Improving a Minibinder for a 4Fe-4S Dicluster Domain-Containing Protein, One Trial at a Time

The target is a 4Fe-4S dicluster domain-containing protein from Eggerthellaceae; the sequence shown may be one domain of it.

Target sequence: MARYGMIIDTTKCIGCFTCRTACQRQNGLIDEEDFVRFETRDVGTFPQVGYETVPLQCMHCDDAPCAAVCPTGAAHMGTDGIVQVDHGRCIGCLYCMAACPYQVRVRNSETGAVDKCRFCTVSAYANGTAMCTCVTACPTGVRTFGDLDDPDSEISKMLVRTKATPIAEGLSKPKVFYVR

Starting minibinder sequence: QERLYRALRRLRKRLGIEQAFSVTKAIRKAAKRVVRRFYESGGSDDLEGLREPVHRAIRRIIRRFRRELRAQ

Backbone model:
Amino acid sequence: MARYGMIIDTTKCIGCFTCRTACQRQNGLIDEEDFVRFETRDVGTFPQVGYETVPLQCMHCDDAPCAAVCPTGAAHMGTDGIVQVDHGRCIGCLYCMAACPYQVRVRNSETGAVDKCRFCTVSAYANGTAMCTCVTACPTGVRTFGDLDDPDSEISKMLVRTKATPIAEGLSKPKVFYVR
Amino acid sequence: QERLYRALRRLRKRLGIEQAFSVTKAIRKAAKRVVRRFYESGGSDDLEGLREPVHRAIRRIIRRFRRELRAQ
């Protein structure tokens, strides 16, 4: 079984929010609900200052604190390395939001569950050829998605080549890595 | 992909900060419309079909702002 992860190369991001819109449509979210959020930081030197956009989403951590604190097992690690939320088991306690170091959860207004990026449930597709809509939607190639346990995958080669690192130091072992 | 990024970066360098934000706003609006149309047409069966319309929309924005810059 795969162990999925993602690399986000912020140096290629143009701040278009296409990944967020595609994610919302793919996952049946309303405009006020998003699995992809953005942080901005100032770049450049005065007076030629600008903004760099950093896309953030669930990191699908190997040691996921959200799964550890969930009282019902609604939040849990899948065998493919995707942290899942069973909406039928979610009681809305918000413990997973409090435990998550990345602030990437949102209430799903349709189901009432505390929801997040699910890597578009790519493991549900035969032969594993499905892809995250945020990856295909990005016009400048910011995102690379794949199996971290396959040393021949593009994501594995790219990790070595770029030495991409988590957005923040922590013990959760995130599987979304950043080129900054 | 790299050509689109470079074209946009060059345009933003020529613009003042307020005009650069206007370019960003225009891109977001255009991309949002393209993505919505793609999903409304049942395109979720072939996600690769989203890439070219998004590229085209962004290139049109870049051309528009370049034309406006030259008219000044």

Every structure and every change in binding described here is computed; none has been measured.

Trial 1. With T24I/K32Y/S44P introduced, the predicted affinity of the binder for the target falls. The current lead therefore remains the starting design. On the binder's helix 2, K32 forms a salt bridge with the target's D31. Y32 instead makes a hydrogen bond to D31 and lies against the target's T21. Nearby, T24 only grazes the target's G15, and I24 adds no more than a light touch on I14. In the loop, S44 brushes the target's Q26, while P44 reaches nothing. Elsewhere, the binder's R12 loses its hydrogen bond to the backbone of I14, and F21 loses its packing on Y51. A likely factor is that tyrosine lacks the positive charge that lysine offers an acidic partner, though the three mutations are not separated.

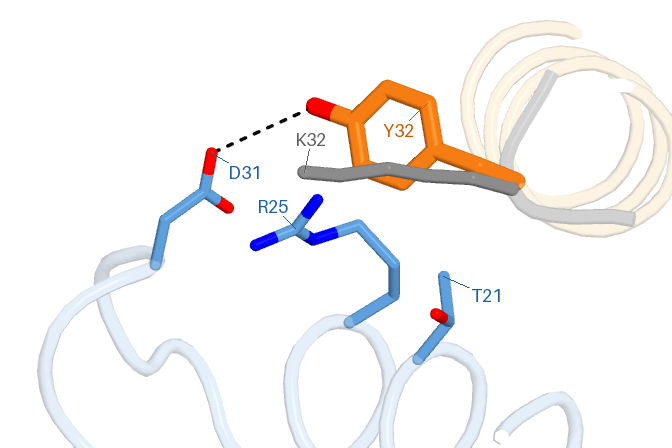
K32Y on the binder, with the old side chain in gray, the new one in orange and the target's T21, R25 and D31 in blue. These views use one predicted model apiece and draw its polar contacts as dashes; the text counts only contacts that most of the models share.

Trial 2. When introduced into this binder, I27L/Y39F greatly improves predicted binding to the target, and the double mutant becomes the current lead. Both positions are on the binder's helix 2. I27 packs on the target's C16; L27 covers C16 and also reaches I14. Y39 packs on the target's R25 and Q26 and hydrogen-bonds to Q26 and T133. F39 gives up those bonds but keeps the packing and adds A22. The binder's A31 and I58 also gain contacts, with C16 and I14, while Y5 loses its bond to the backbone of T11 and its packing on I14. The gain probably reflects greasy contact outweighing the lost hydrogen bonds, but the two mutations cannot be credited separately.

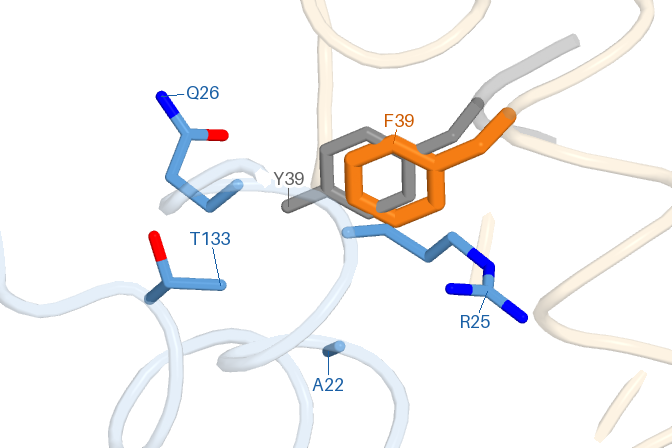
Y39F on the binder's helix 2, drawn with the target's A22, R25, Q26 and T133.

Trial 3. I'd call L27M/R36H/L47S a clear loser for predicted binding to the target, so the current lead stays. L27 packs on the target's I14 and C16. R36, also on helix 2, forms a salt bridge with D31 despite lying close to the like-charged R25. L47, on helix 3, packs on T133 and T136. For the triple mutant the model does not settle on a reliable placement, so its new contacts cannot be read. One plausible contributor is L47S, which puts a small polar side chain where a greasy one had packed.

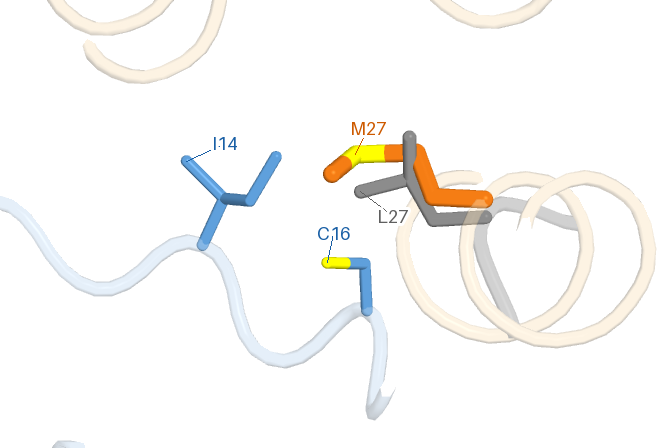
L27M on the binder, with the variant laid onto the earlier design's pose beside the target's I14 and C16.

Trial 4. With R12W/H55Q in place, predicted binding to the target is much weaker than for the current lead, which is kept. On the binder's helix 1, R12 hydrogen-bonds to the backbone of the target's I14. W12 packs on I14 but does not make that bond. On helix 3, Q55 keeps both of H55's interactions with P139, the packing and the hydrogen bond to its backbone. Several contacts appear elsewhere: Y5 bonds to the backbone of T11, and E48 and R51 pack on T136. Against that, A31 loses C16 and L47 loses T136. The missing polar contact at position 12 may matter, but the contacts as a whole do not explain so large a drop.

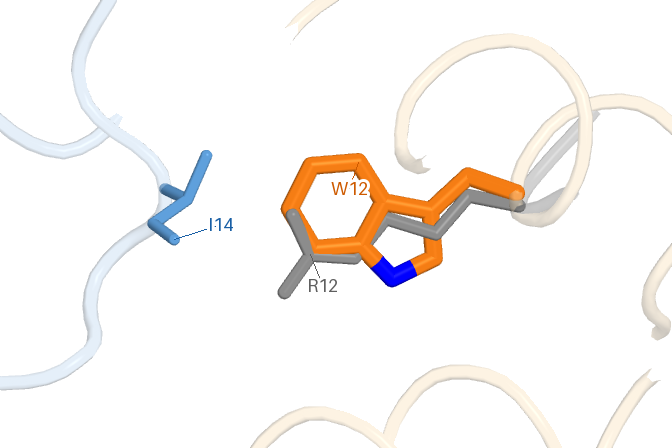
R12W on the binder's helix 1, drawn with the target's I14.

Trial 5. The Y5P/L47Q/I58R variant is built from the current lead. Toward the target, it is predicted to be much the weaker binder, and the lead does not change. Y5, on helix 1, packs on the target's K12 and T140. L47 packs on T133 and T136, and I58, farther along helix 3, packs on I14 and P139. No dependable arrangement emerges for the variant, so what replaces these contacts is unknown. A reasonable inference is that I58R is costly because it places a charge where a greasy side chain had been packing, though either companion could also be responsible.

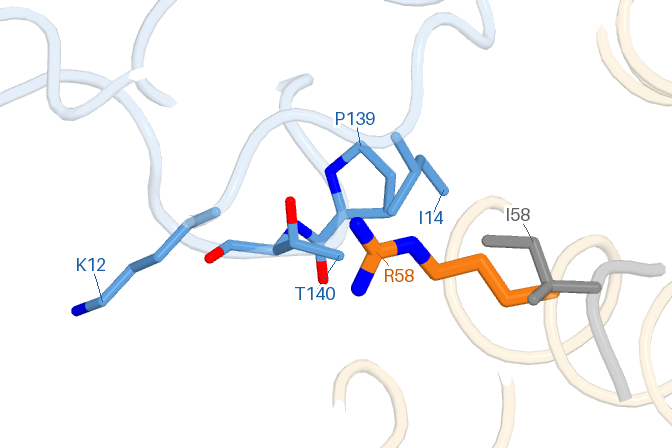
I58R on the binder, with the variant laid onto the earlier design's pose near the target's K12, I14, P139 and T140.

Trial 6. With I17L/A31G/H55Q introduced, the predicted affinity of the binder for the target falls sharply, and the current lead is retained. I17 on helix 2 only skims the target's V49, and L17 misses it. A31 packs on C16 and T18; G31 merely grazes T18. Q55 still packs on P139 but no longer bonds to its backbone, as H55 does. The binder's R36 loses its salt bridge with D31, I58 loses I14, and L47 exchanges its packing on T136 for a hydrogen bond from its own backbone. Y5 gains a bond to the backbone of T11, and V35 packs on R25. Glycine's lack of a side chain probably accounts for the thinner contact at position 31, but not necessarily for the whole loss.

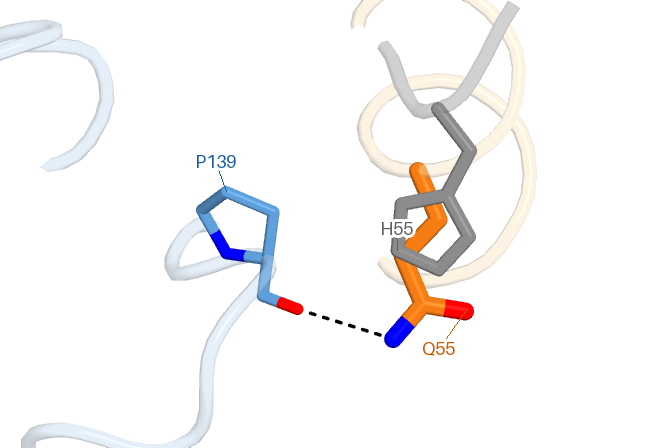
H55Q on the binder's helix 3, drawn with the target's P139.

Trial 7. When introduced into this binder, L27I/R28I strongly impairs predicted binding to the target, leaving the current lead in place. In the lead, L27 packs on the target's I14 and C16, while its neighbor R28 packs on C16 and F17 and hydrogen-bonds to the backbone of G15. In the variant the whole binder sits differently: I27 packs on Y95, A98 and A99, and I28 on P65 and V69. Isoleucine has no polar group in its side chain to replace arginine's bond to G15, which may be part of why the original placement is lost.

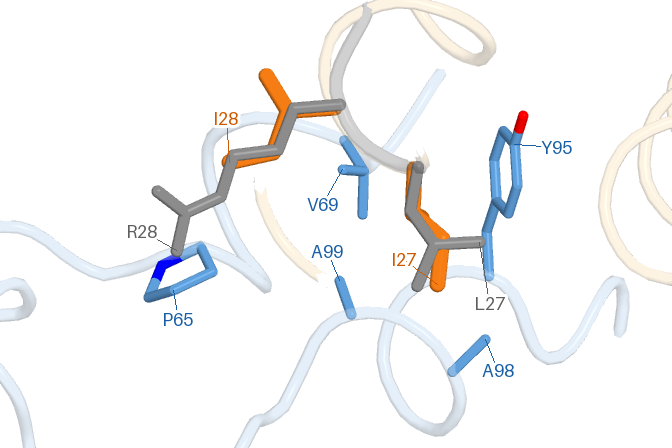
L27I and R28I, with the old binder laid onto the new pose near the target's P65, V69, Y95, A98 and A99.

Trial 8. I'd call R12M/L50F a clear loser for predicted binding to the target; the current lead carries on. R12 bonds to the backbone of the target's I14, and L50 on helix 3 packs on A137. The model gives no trustworthy placement for the double mutant. Methionine cannot offer arginine's charge or its hydrogen bonds, and that may contribute. Whether the larger, aromatic F50 also does harm cannot be told from this pair.

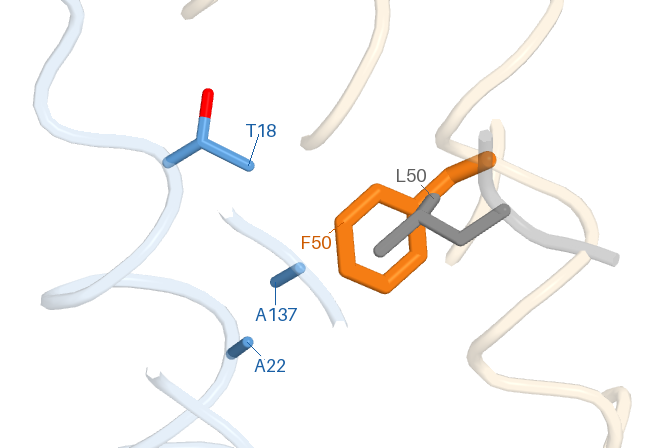
L50F on the binder's helix 3, drawn with the target's T18, A22 and A137.

Trial 9. With A20R/K32E/E48A in place, predicted binding to the target is weaker than for the current lead, which stands. Position 20 on helix 2 makes no lasting contact with the target, as alanine or as arginine. K32 lightly touches the target's T21 and D31, whereas E32 touches only T21. At position 48 on helix 3, glutamate and alanine alike just brush T136. The binder's R36 also loses its salt bridge with D31. The likeliest reason is K32E, which sets a negative side chain near the negative D31.

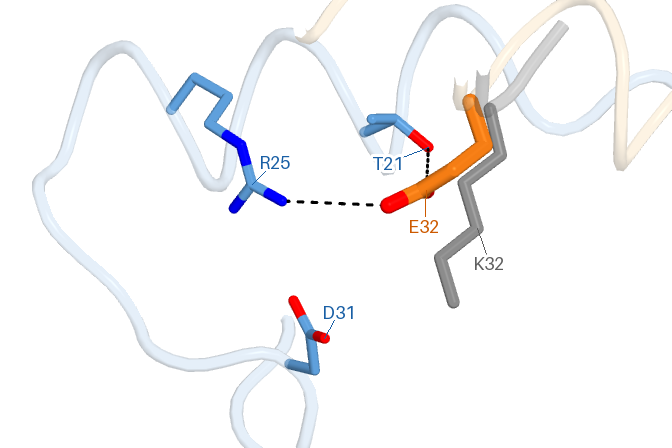
K32E on the binder's helix 2, drawn with the target's T21, R25 and D31.

Trial 10. The F39V/L47A/H55M variant is built from the current lead. Toward the target, it is predicted to be much the weaker binder, so the lead is unchanged. F39 packs on the target's A22, R25 and Q26, L47 on T133 and T136, and H55 on P139, with a hydrogen bond to the P139 backbone. The variant's own interface is not resolved well enough to describe. Valine and alanine are both smaller than the side chains they replace, so thinner packing is a fair guess, with the share due to each mutation unknown.

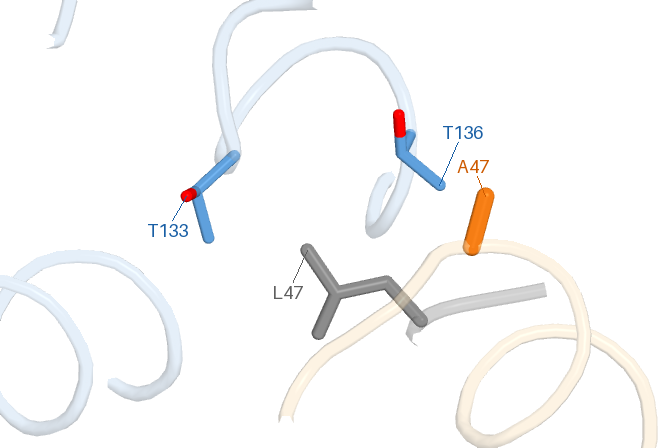
L47A on the binder, with the variant laid onto the earlier design's pose beside the target's T133 and T136.

Trial 11. With E48Y/L50F/R51E introduced, the predicted affinity of the binder for the target falls sharply. The current lead holds. All three positions are on helix 3: E48 skims the target's T136, L50 packs on A137, and R51 brushes T136 and C138. Once more the variant has no placement that can be relied on. Phenylalanine is bulkier than the leucine that fits against A137, so crowding there is possible, but the tyrosine and the charge reversal at position 51 are equally open suspects.

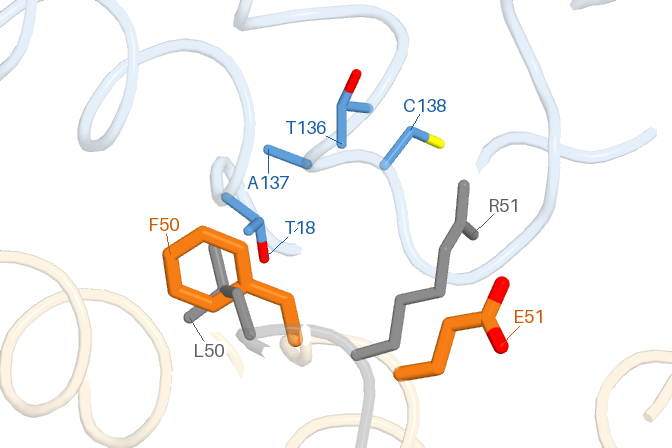
L50F and R51E on the binder, with the variant laid onto the earlier design's pose near the target's T18, T136, A137 and C138.

Trial 12. When introduced into this binder, Y5A/F39M strongly impairs predicted binding to the target, and the current lead is kept. Y5 packs on the target's K12 and T140 from helix 1, and F39 packs on A22, R25 and Q26 from helix 2. The double mutant's contacts cannot be read with any assurance. Both mutations remove an aromatic ring that rests on the target, which is a plausible reason for the loss.

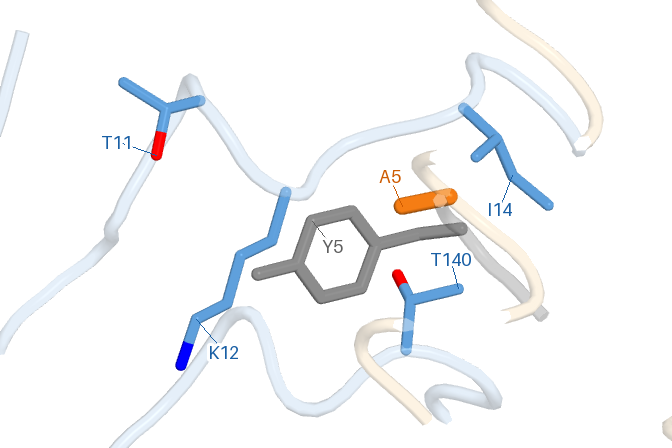
Y5A on the binder's helix 1, drawn with the target's T11, K12, I14 and T140.

Trial 13. I'd call I17V/R51E a clear loser for predicted binding to the target, so the current lead persists. Both original side chains touch the target only lightly: I17 meets V49, and R51 meets T136 and C138. The variant's placement is unreliable. R51E reverses a charge and I17V trims a side chain, but such slight contacts do not explain a drop of this size.

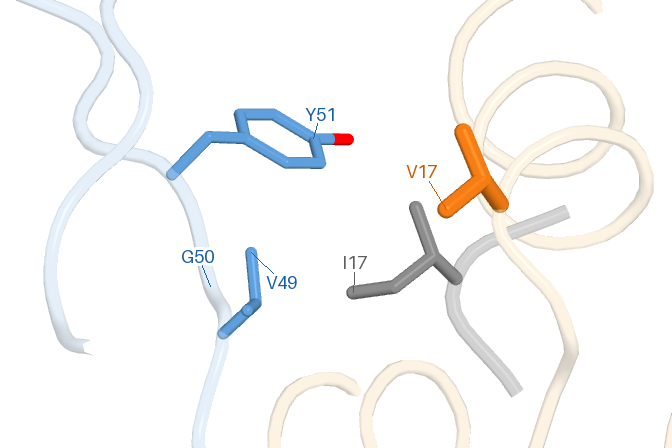
I17V on the binder's helix 2, drawn with the target's V49, G50 and Y51.

Trial 14. With Y5H/S22A/R66E in place, predicted binding to the target is weaker than for the current lead, which remains. H5 still packs on the target's K12 and T140, as Y5 does, and adds a hydrogen bond to the backbone of T11. Positions 22 and 66 make no lasting contact before or after. Elsewhere, A31 loses its packing on C16 and I58 its packing on I14. Those losses fit the decline, but nothing at the mutated positions themselves explains it.

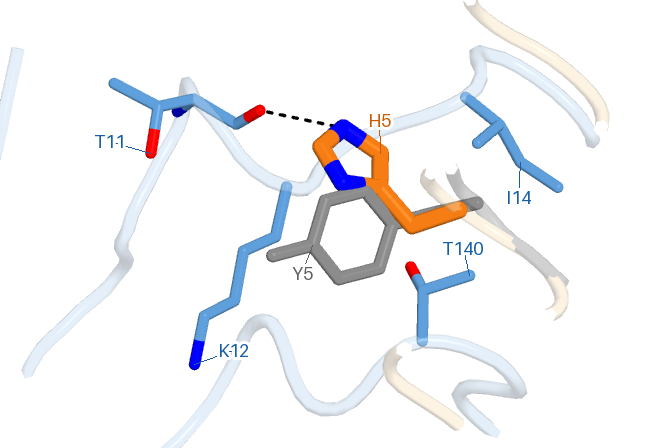
Y5H on the binder's helix 1, drawn with the target's T11, K12, I14 and T140.

Trial 15. The Q1N/R28M variant is built from the current lead. Toward the target, it is predicted to be much the weaker binder, and the lead stays put. Q1 has no lasting contact in the lead, while R28 packs on the target's C16 and F17 and bonds to the backbone of G15. In the variant the binder takes up a different placement, where M28 packs on P65 and N1 grazes L94 and R107. Methionine is long but uncharged and cannot replace arginine's hydrogen bond, a likely part of the loss.

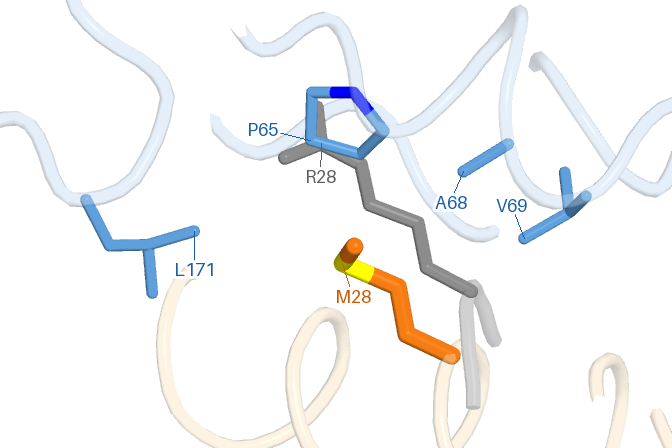
R28M, with the old binder laid onto the new pose near the target's P65, A68, V69 and L171.

Trial 16. With R28T/L47K introduced, the predicted affinity of the binder for the target falls sharply, and the current lead survives. The binder again shifts to another placement. There, T28 bonds to the target's Y95 through its own backbone, and K47 packs on T72 and hydrogen-bonds to the backbone of P71. Gone are R28's contacts with G15, C16 and F17 and L47's packing on T133 and T136. Threonine is too short to stand in for arginine, and lysine brings a charge to a greasy position; either could contribute.

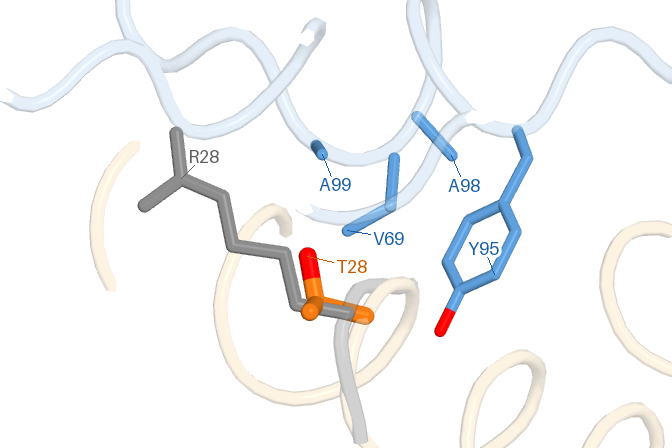
R28T, with the old binder laid onto the new pose near the target's V69, Y95, A98 and A99.

Trial 17. When introduced into this binder, R3P/V34T/H55R improves predicted binding to the target, and the triple mutant becomes the current lead. Positions 3 and 34 make no lasting contact with the target in either version. R55 preserves both of H55's interactions, packing on P139 and bonding to its backbone. Nearby on helix 3, E48 now packs on T136. Arginine's length and polarity suit this double role, but since histidine already fills it, the contacts do not really explain the gain, and the three mutations are not separated.

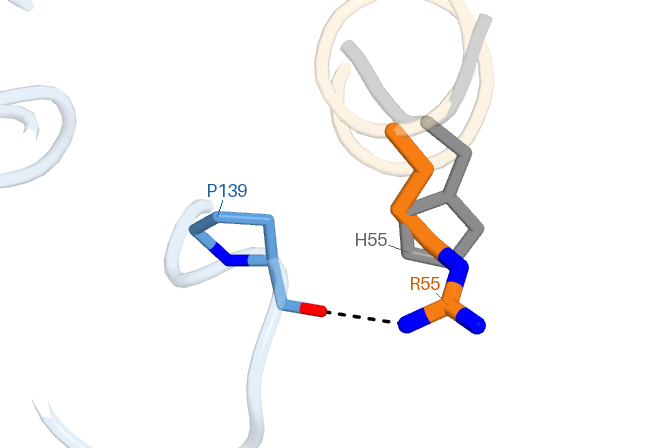
H55R on the binder's helix 3, drawn with the target's P139.

The best design overall is the one from trial 17, carrying I27L/Y39F and R3P/V34T/H55R. It is predicted to bind far more strongly than the starting design.

Final minibinder sequence: QEPLYRALRRLRKRLGIEQAFSVTKALRKAAKRTVRRFFESGGSDDLEGLREPVRRAIRRIIRRFRRELRAQ

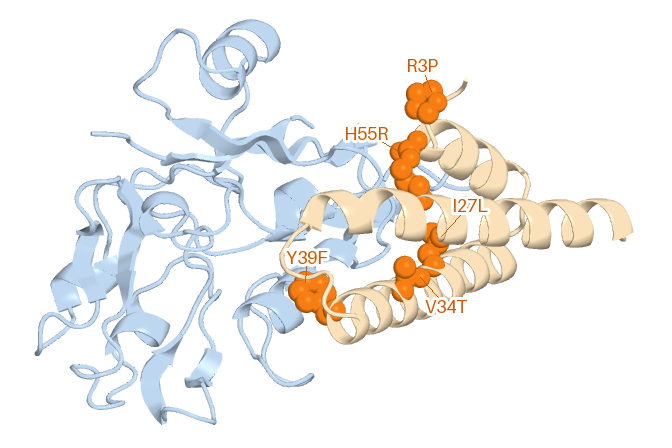
The whole final complex, with the target in pale blue, the binder in pale orange and the side chains that differ from the start as orange spheres.

What this target wants from a binder, as far as these predictions go, is a greasy, well-fitted surface framed by a few well-placed arginines. Most mutations were tried in company, so these lessons describe tendencies, not isolated effects.

The firmest case is position 28. The predictions favor arginine there, bonding to the backbone of the target's G15 and packing on C16 and F17. Isoleucine, methionine and threonine each came with a displaced binder and a large predicted loss. Arginine at position 12, bonding to the backbone of I14, is also favored over tryptophan and methionine.

For greasy contact, the predictions favor leucine at 27 against C16, phenylalanine at 39 against A22 and R25, and leucine at 47 against T133 and T136. Serine, glutamine, alanine and lysine at 47 all appeared in much weaker variants. Leucine at 50, against A137, looks better than phenylalanine, and isoleucine at 58, against I14 and P139, better than arginine. Tyrosine at 5 is favored over proline, alanine and histidine, even though histidine gains a hydrogen bond.

Near the acidic D31, lysine at 32 is favored over tyrosine and glutamate. At 55, arginine appears in the best design and histidine serves well, while variants with glutamine or methionine fared badly.

What to avoid, then, is losing the arginine at 28, placing polar or charged side chains at 47, trimming the packing at 39, and putting negative charge beside D31. An added hydrogen bond is no guarantee of a better prediction: Y39F came with a large gain despite losing two.